The starting design is a 125-residue nanobody modelled against a winged helix-turn-helix domain-containing protein from Prevotellaceae.

Target sequence: MTLEEKAGTLAGKVWEFLNAAGAANEKEIMKGIKVRRSTEFYLAIGWLLREGKLNIAGKDDNLTFSLK

Starting nanobody: EVQLVESGGGLVQAGGSLRLFCAASGFTFSDSLMAWLRQAPGKRREWVAYIMDDGYTKYADSVRDRFTISRDNAKNTVSLQMNSLKPEDTAIYFCAALTFTPGSGPDDHYAKVHWGQGTQVTVSS

A model of the two together, with the target as the first chain:
Amino acid sequence: MTLEEKAGTLAGKVWEFLNAAGAANEKEIMKGIKVRRSTEFYLAIGWLLREGKLNIAGKDDNLTFSLK
Amino acid sequence: EVQLVESGGGLVQAGGSLRLFCAASGFTFSDSLMAWLRQAPGKRREWVAYIMDDGYTKYADSVRDRFTISRDNAKNTVSLQMNSLKPEDTAIYFCAALTFTPGSGPDDHYAKVHWGQGTQVTVSS
């Protein structure tokens, strides 16, 4: 699996989680999509931000993510 | 084919209780996240509660301490106990499942949300 394919798959998982669970922080999303590494989480976040699909609230290490 | 069928809705007086049920089939229930959402007339659908495969639960602030989500992996059901109901709880309640399926690679899998058709809850004053 290429890094691009991995990032796209991870982005899909985050999108589906937020679609079911509304707003959530990093730890909650990682737990819900069964991802252990923050680097994989932020690959997905970068992808969804580029597509303009996320609202982000909060500051620094206390970010909350939701779907636009 | 994934199916989610809600039941237990109805008309209830303010201060009353209802228990909703969602029967699930067509996927590995024990691996899924199950959720309840609701949609009141003229409003956007809002999340109510979820329960993860390990039993971790979370609730929207508006229902915390009044609603309890639970799952029965032996019966493939998730339920929502709703106590101290208020007129603002009036909505169509939807069951949702976040499921995982294997992809093409050894560590590859996909996630998808499936929805039930909903059950009406009406709370009269």
């Amino acid at each position: 699996m290429t890094l691009e394919e991995k990032a796209g798959t991870l982005a899909g998982k985050v999108w589906e989680f937020l679609n079911a669970a509304g707003a959530a922080n990093e730890k909650e999303i990682m737990k819900g999509i069964k991802v252990r590494r923050s680097t994989e989480f932020y690959l997905a976040i970068g992808w969804l931000l580029r597509e303009g699909k996320l609202n982000i609230a909060g500051k620094d290490d206390n970010l909350t993510f939701s779907l636009k | 084919e994934v199916q989610l069928v809600e039941s237990g809705g109805g008309l209830v007086q303010a201060g009353g209780s209802l228990r909703l049920f969602c029967a699930a089939s067509g996927f590995t229930f024990s691996d899924s996240l199950m959720a309840w959402l609701r949609q009141a007339p003229g409003k956007r659908r809002e999340w109510v509660a979820y329960i993860m495969d390990d039993g971790y639960t979370k609730y929207a602030d508006s229902v915390r301490d009044r609603f309890t989500i639970s799952r029965d992996n032996a019966k493939n059901t998730v339920s929502l106990q709703m106590n101290s109901l208020k007129p603002e709880d009036t909505a169509i309640y939807f069951c949702a499942a976040l499921t995982f399926t294997p992809g093409s690679g050894p560590d590859d899998h996909y996630a998808k949300v499936h929805w039930g058709q909903g059950t009406q809850v009406t709370v009269s004053s």

All structures here are computed, and each outcome reflects how a predicted interface is rated, with nothing measured. Numbering is sequential along each chain and follows no antibody scheme.

The nanobody sits across two target helices and their adjoining loops. Its Leu33, Met52 and Leu98 gather around target Phe17, while its Trp47 and Tyr50 cover target Ala21. In CDR2, Asp53, Asp54 and Lys58 form salt bridges with target Lys34, Lys31 and Glu28, respectively. CDR3 runs along target Thr9, Lys13, Glu16 and Ala20.

## Variant 1

Binder Ala111 rests against target Lys13 and Glu16, while Val113 touches Glu16 and Ala20 and hydrogen-bonds to Glu16 through its backbone. What do A111Y and V113T do?

Prediction: The calculation disfavors the pair, and the starting design remains the incumbent, or best so far. No reliable pose emerges, though tyrosine may be too large for alanine's place.

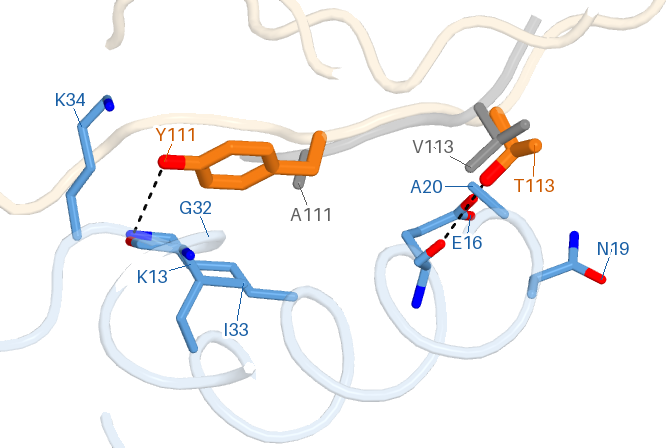
A111Y and V113T near target Lys13, Glu16 and Ala20, with old side chains gray, new ones orange and target residues blue. The close-ups each come from a single predicted structure, whose polar contacts are dashed; the discussion ignores those that don't recur across predictions.

## Variant 2

Binder Leu98 lies against target Glu16 and Phe17, and Lys112 only grazes Glu16. How do L98D and K112Y fare?

Prediction: They bring a large predicted loss and an uncertain pose. Plausibly, aspartate suits neither the nonpolar ring nor the neighboring acid.

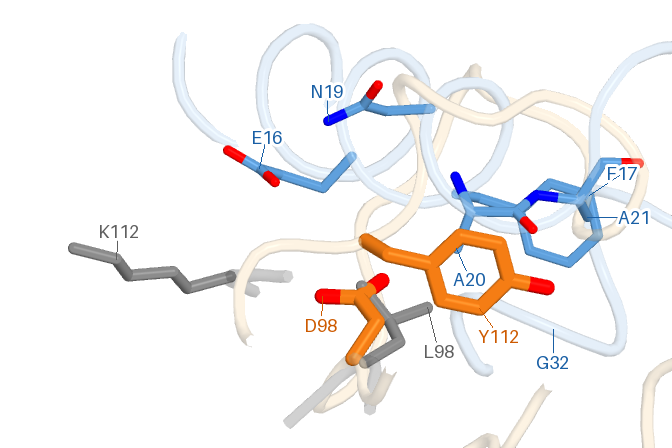
L98D and K112Y, laid onto the earlier pose, near target Glu16 and Phe17.

## Variant 3

Binder Met52 touches target Phe17, Lys31 and Gly32, and Phe100 meets Ile33 and Lys34. What follows from M52W with F100A?

Prediction: The pair is predicted to destabilize the complex greatly, and the binder cannot be placed reliably. Crowding at 52 or lost packing at 100 could be responsible.

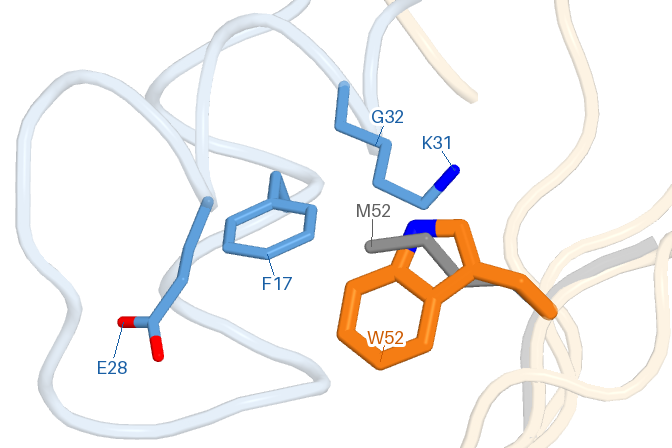
M52W, laid onto the earlier pose, near target Phe17, Lys31 and Gly32.

## Variant 4

Binder Lys112 and Val113 both lie by target Glu16. What if K112D and V113E make them acidic?

Prediction: This is strongly disfavored by the calculation. There is no dependable pose to inspect, but repulsion from Glu16 is a reasonable guess.

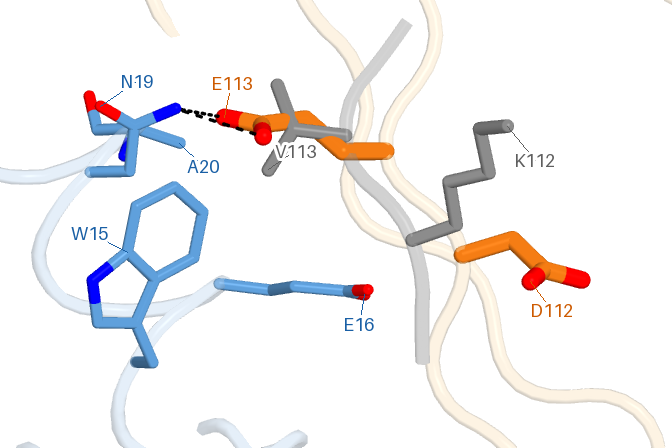
K112D and V113E near target Glu16, Asn19 and Ala20.

## Variant 5

Binder His109 touches and hydrogen-bonds to target Lys13, and Val113 sits on Glu16 and Ala20. Do H109Y and V113T change the balance?

Prediction: Computed stability is about the same, so the incumbent stays. Tyr109 hydrogen-bonds to the target backbone at Ile33 and Lys34, and Thr113 adds bonds to Glu16. The new bonds may only repay the cost of taking polar groups out of water.

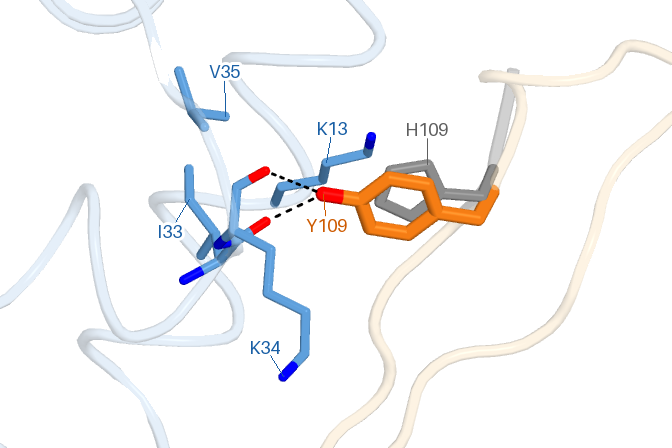
H109Y near target Lys13, Ile33 and Lys34.

## Variant 6

Binder Phe100 leans on target Ile33 and Lys34, and Ala111 on Lys13 and Glu16. What comes of F100Y with A111M?

Prediction: The pair is predicted to stabilize the complex and is carried forward. Tyr100 hydrogen-bonds to the backbone of target Gly32, and Met111 reaches Phe17 and Ile33. Binder Asp108 gains a salt bridge to target Lys13, although binder Asp31 loses its bond to Lys34. Flexible methionine probably fills a nonpolar gap while the hydroxyl anchors the loop, but their contributions cannot be separated.

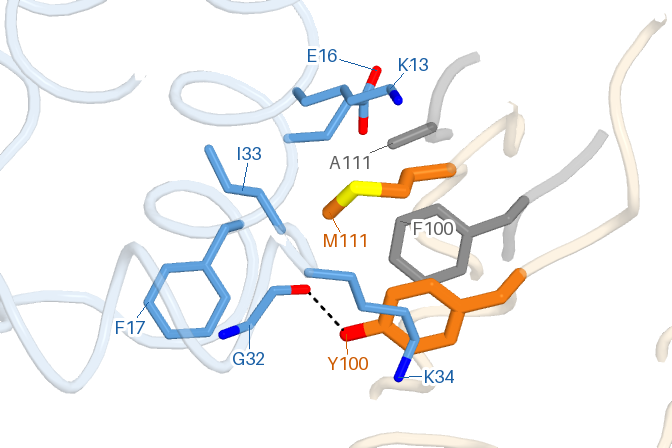
F100Y and A111M near target Phe17, Gly32 and Ile33.

## Variant 7

Binder Met111 now contacts target Lys13, Phe17 and Ile33, while Val113 touches Ala20 and bonds to Glu16. Where do M111Y and V113T lead?

Prediction: The result is a large predicted loss. Thr113 adds bonds to target Glu16, but Tyr111 misses Phe17, Tyr100 loses its bond to Gly32, and Asp108 its bridge to Lys13. A rigid ring at 111 seems to displace its neighbors.

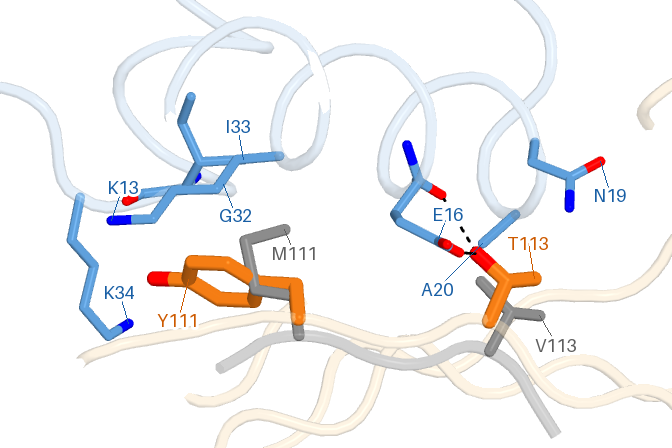
M111Y and V113T near target Lys13, Glu16 and Ile33.

## Variant 8

In the incumbent, His109 touches target Lys34, and Met111 spans Lys13, Phe17 and Ile33. How do H109Y and M111I compare?

Prediction: The calculation disfavors them. Tyr109 bonds to the backbone of target Ile33, but Ile111 lacks the Phe17 contact and binder Asp108 loses its salt bridge. Branched isoleucine may lack methionine's reach.

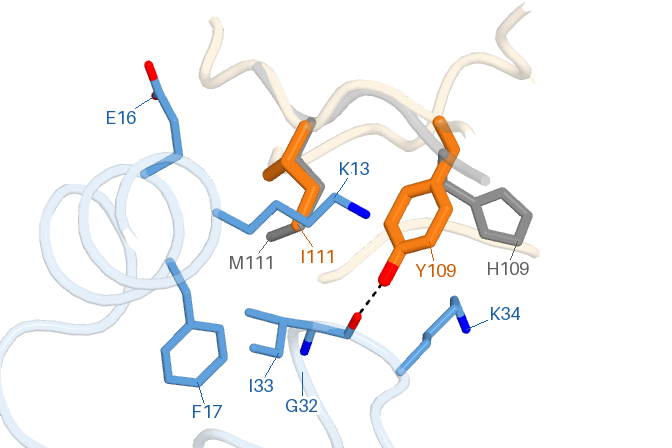
H109Y and M111I near target Lys13, Phe17 and Ile33.

## Variant 9

Neither Pro106 nor Tyr110 of the incumbent keeps a consistent contact with the target. Do P106T and Y110N matter?

Prediction: They yield a predicted gain, making this the new incumbent. Thr106 touches target Met1, while Asn110 finds no lasting partner. These contacts explain little, and a change in the loop's preferred shape may contribute.

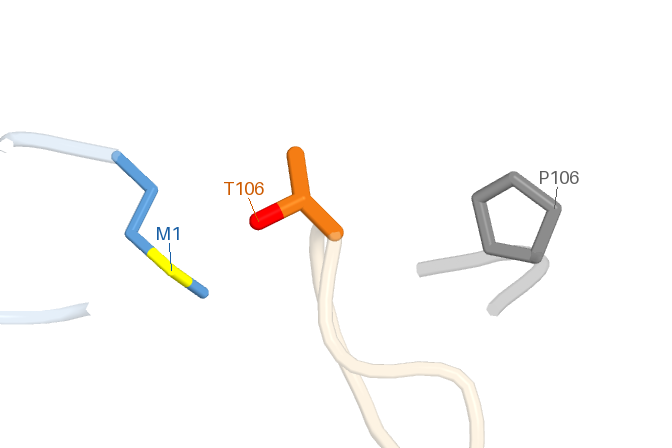
P106T near target Met1, with the old binder laid onto the new pose.

## Variant 10

Binder Tyr50 covers target Ala21, and Met52 touches Phe17 and Lys31. What happens with Y50W and M52R?

Prediction: Marked destabilization is predicted, with no trustworthy pose. Arginine may repel target Lys31, and tryptophan may crowd Ala21.

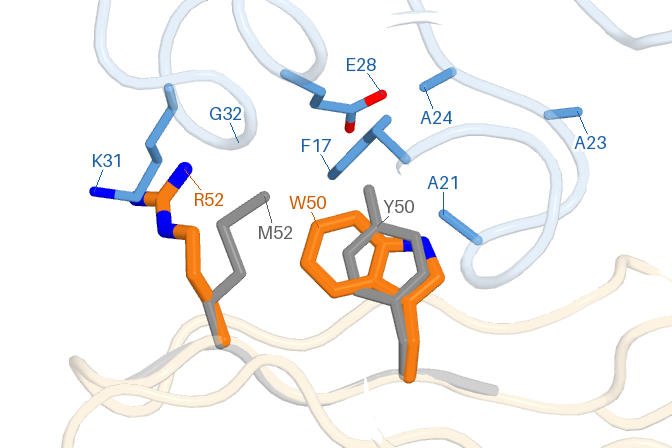
Y50W and M52R, laid onto the earlier pose, near target Phe17, Ala21 and Lys31.

## Variant 11

Binder Leu98 contacts target Glu16 and Phe17, and Asp108 pairs with Lys13. What is the effect of L98W and D108L?

Prediction: The calculation heavily disfavors the pair. Trp98 touches target Phe17, Ala20 and Ala21, and Leu108 lies on Met1, Lys6, Thr9 and Leu10. However, the salt bridge disappears, and binder His109 loses contacts with Lys13 and Ile33. Added nonpolar contact apparently cannot replace these interactions.

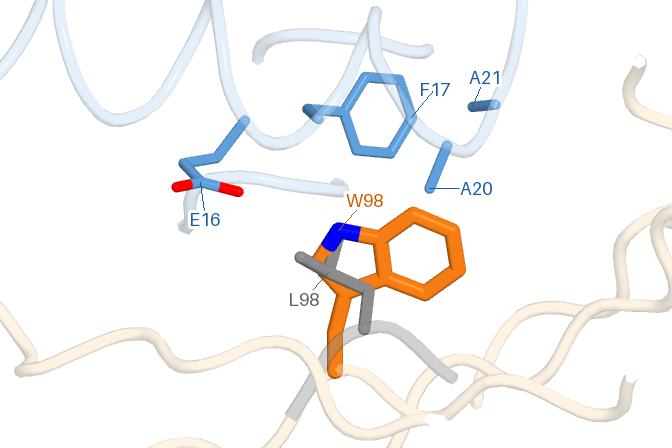
L98W near target Phe17, Ala20 and Ala21.

## Variant 12

Binder Met52 still lies against target Phe17 and Lys31, and Val113 touches Ala20 and bonds to Glu16. How does the complex respond to M52D and V113T?

Prediction: The pair is favored by the calculation, and both substitutions join the incumbent. Asp52 forms a salt bridge with target Lys31. Thr113 bonds to the side chain and backbone of Glu16 while still touching Ala20. Since V113T also appears in neutral and losing variants, the charge pair is the likelier cause, though neither substitution is tested alone.

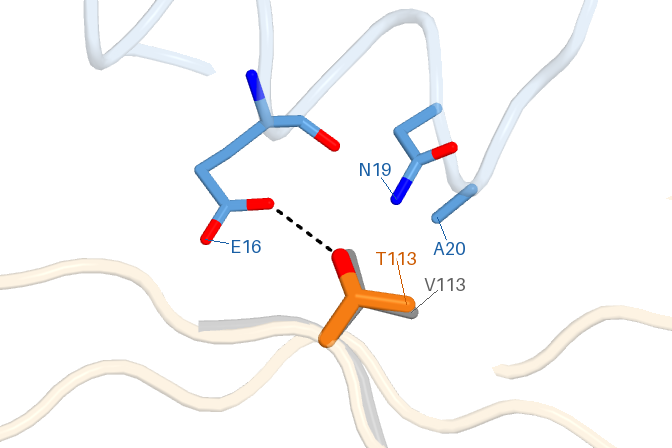
V113T near target Glu16, Asn19 and Ala20.

## Variant 13

Binder Asp107 now pairs with target Lys13, and Met111 touches Lys13, Glu16, Phe17 and Ile33. What do D107Y and M111Y bring?

Prediction: The predicted loss is large and the pose unresolved. A charge partner is removed, and tyrosine at 111 again accompanies a loss, suggesting a poor fit.

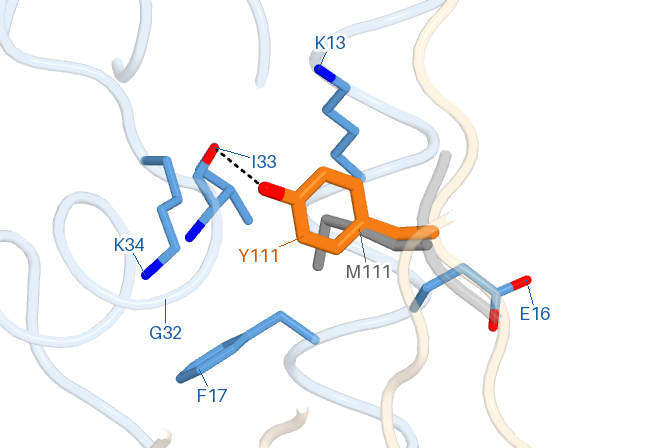
M111Y near target Lys13, Phe17 and Ile33.

## Variant 14

Binder Lys58 bridges to target Glu28 and bonds to the Ala23 backbone, while Thr113 bonds to Glu16. How do K58Y and T113W perform?

Prediction: They are predicted to destabilize the complex severely. No clear pose results, but both aromatics probably sacrifice well-placed polar interactions.

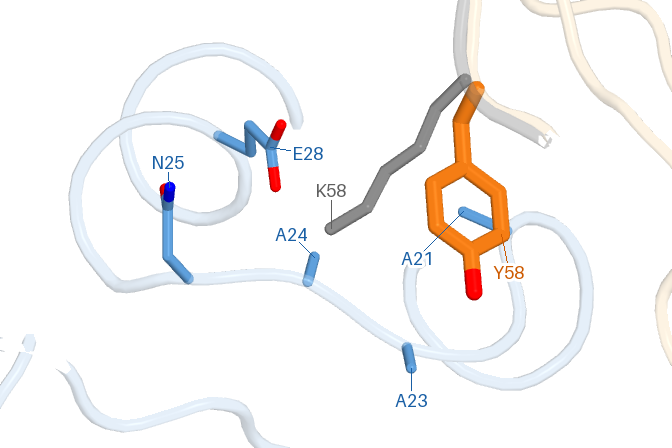
K58Y, laid onto the earlier pose, near target Ala23 and Glu28.

## Variant 15

Binder Tyr50 rests on target Ala21, and Thr113 engages Glu16 and Ala20. What about Y50I with T113R?

Prediction: The calculation strongly disfavors this variant and leaves its placement uncertain. Arginine could in principle pair with Glu16, but it may be too long here, and isoleucine may cover Ala21 poorly.

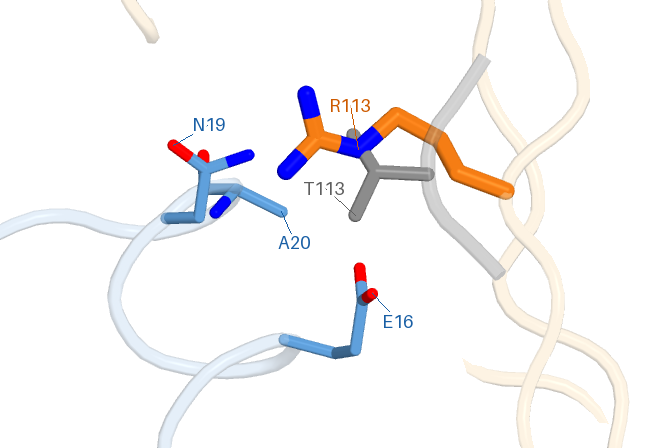
T113R near target Glu16, Asn19 and Ala20.

## Variant 16

Binder Tyr56 hydrogen-bonds to target Glu28, and Asp108 pairs with Lys13. What happens when Y56W and D108E keep each residue's chemical class?

Prediction: A large predicted loss follows. Trp56 touches Glu28 without the hydrogen bond, and Glu108 has no regular partner. The hydroxyl and the acid's exact length may both matter.

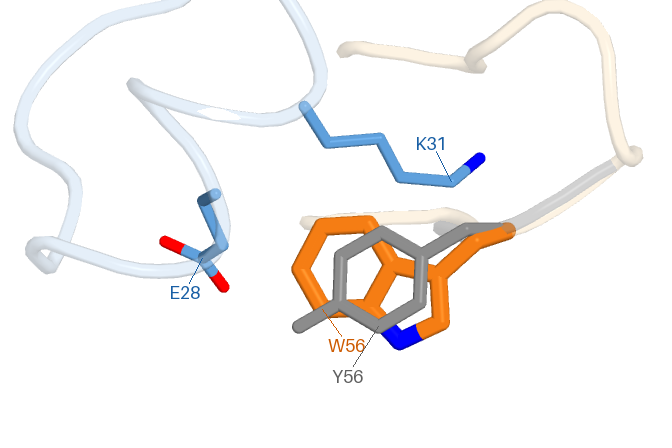
Y56W near target Glu28 and Lys31.

## Variant 17

Binder His109 sits against target Lys13 and Lys34, bonding to Lys13 and the Ile33 backbone, while Lys112 brushes Glu16. How do H109Q and K112Q fare?

Prediction: The pair is predicted to destabilize the complex. Gln109 retains only the Lys34 contact, Gln112 remains marginal, and binder Asp107 loses its salt bridge. Histidine's ring may help organize the region around target Lys13.

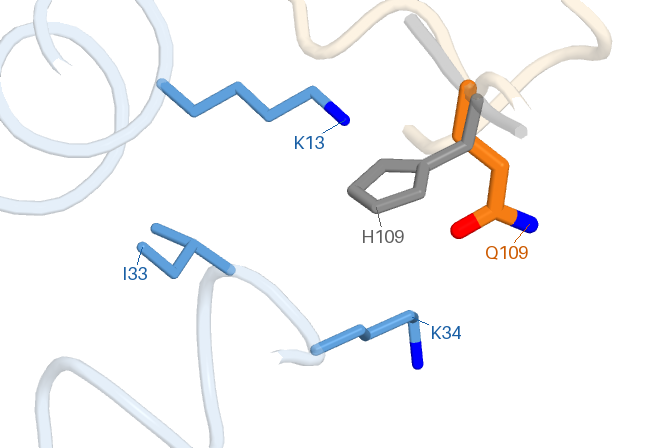
H109Q near target Lys13, Ile33 and Lys34.

## Variant 18

Binder His109 and Met111 both engage target Lys13 and Ile33, with Met111 also reaching Glu16 and Phe17. What results from H109Y and M111V?

Prediction: They are disfavored by the calculation. Tyr109 lacks the bond to Ile33, Val111 touches only Lys13, and binder Asp107 loses its bridge. Valine is probably too short for this site.

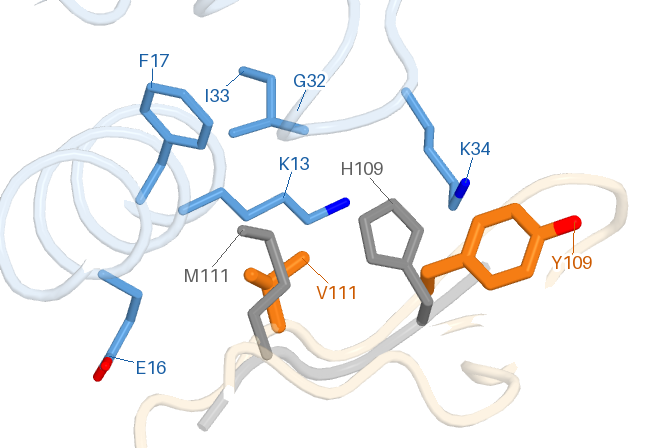
H109Y and M111V near target Lys13, Phe17 and Ile33.

## Variant 19

Binder Leu33 touches target Phe17, and binder Asp107 pairs with target Lys13. Where do L33N and D107G leave the complex?

Prediction: The predicted loss is large, and the pose shifts. Binder Asn33 only skims target Gly32, Gly107 has no persistent contact, and Asp108 also loses its bridge to Lys13. Lost nonpolar packing, lost charge and a looser loop could all contribute.

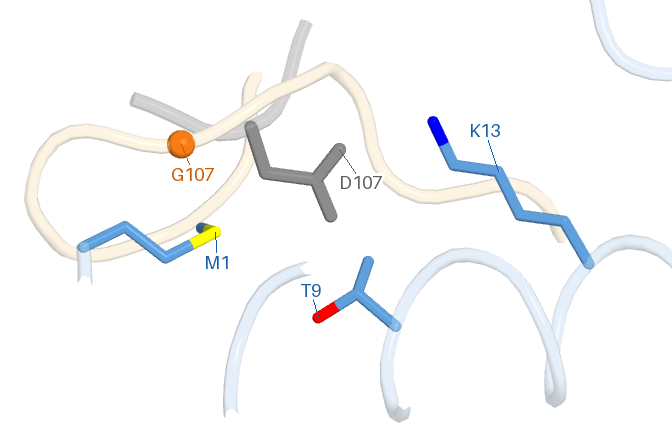
D107G near target Met1, Thr9 and Lys13.

## What the target wants

The best design is variant 12, which carries M52D, F100Y, P106T, Y110N, A111M and V113T. It shows a large predicted gain over the start, and its interface is modelled with confidence.

Final nanobody: EVQLVESGGGLVQAGGSLRLFCAASGFTFSDSLMAWLRQAPGKRREWVAYIDDDGYTKYADSVRDRFTISRDNAKNTVSLQMNSLKPEDTAIYFCAALTYTPGSGTDDHNMKTHWGQGTQVTVSS

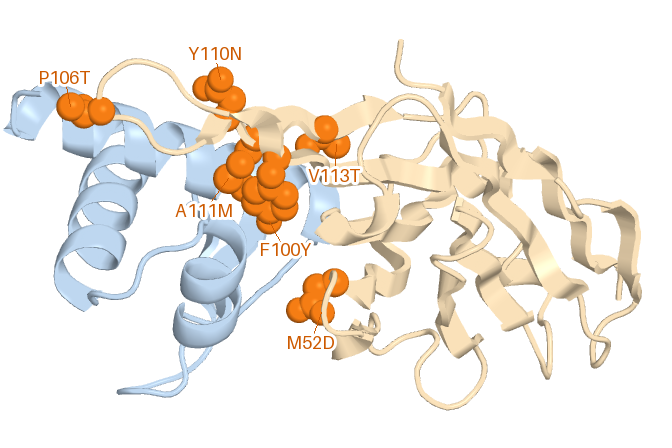
The final complex, with the target pale blue, the binder pale orange and side chains that differ from the start as orange spheres.

Because the substitutions come in pairs, preferences at single positions are inferences. The predictions favor a nonpolar center around target Phe17, made of binder Leu33, Leu98 and a long, flexible Met111, with Trp47 and Tyr50 covering target Ala21.

Around this center they favor matched charges: binder Asp52 and Asp54 for target Lys31, Lys58 for Glu28, and Asp107 and Asp108 for Lys13. Hydrogen bonds complete the fit, from binder Tyr56 to target Glu28, Tyr100 to the Gly32 backbone, His109 to the Ile33 backbone, and a compact Thr113 to Glu16.

The predictions disfavor variants with tyrosine or short branched residues at binder position 111, bulkier side chains at 52, 98 or 113, polar replacements for the central leucines, or new acids beside target Glu16. They also argue against replacing the aspartates that face target Lys13, even with something as similar as glutamate at 108.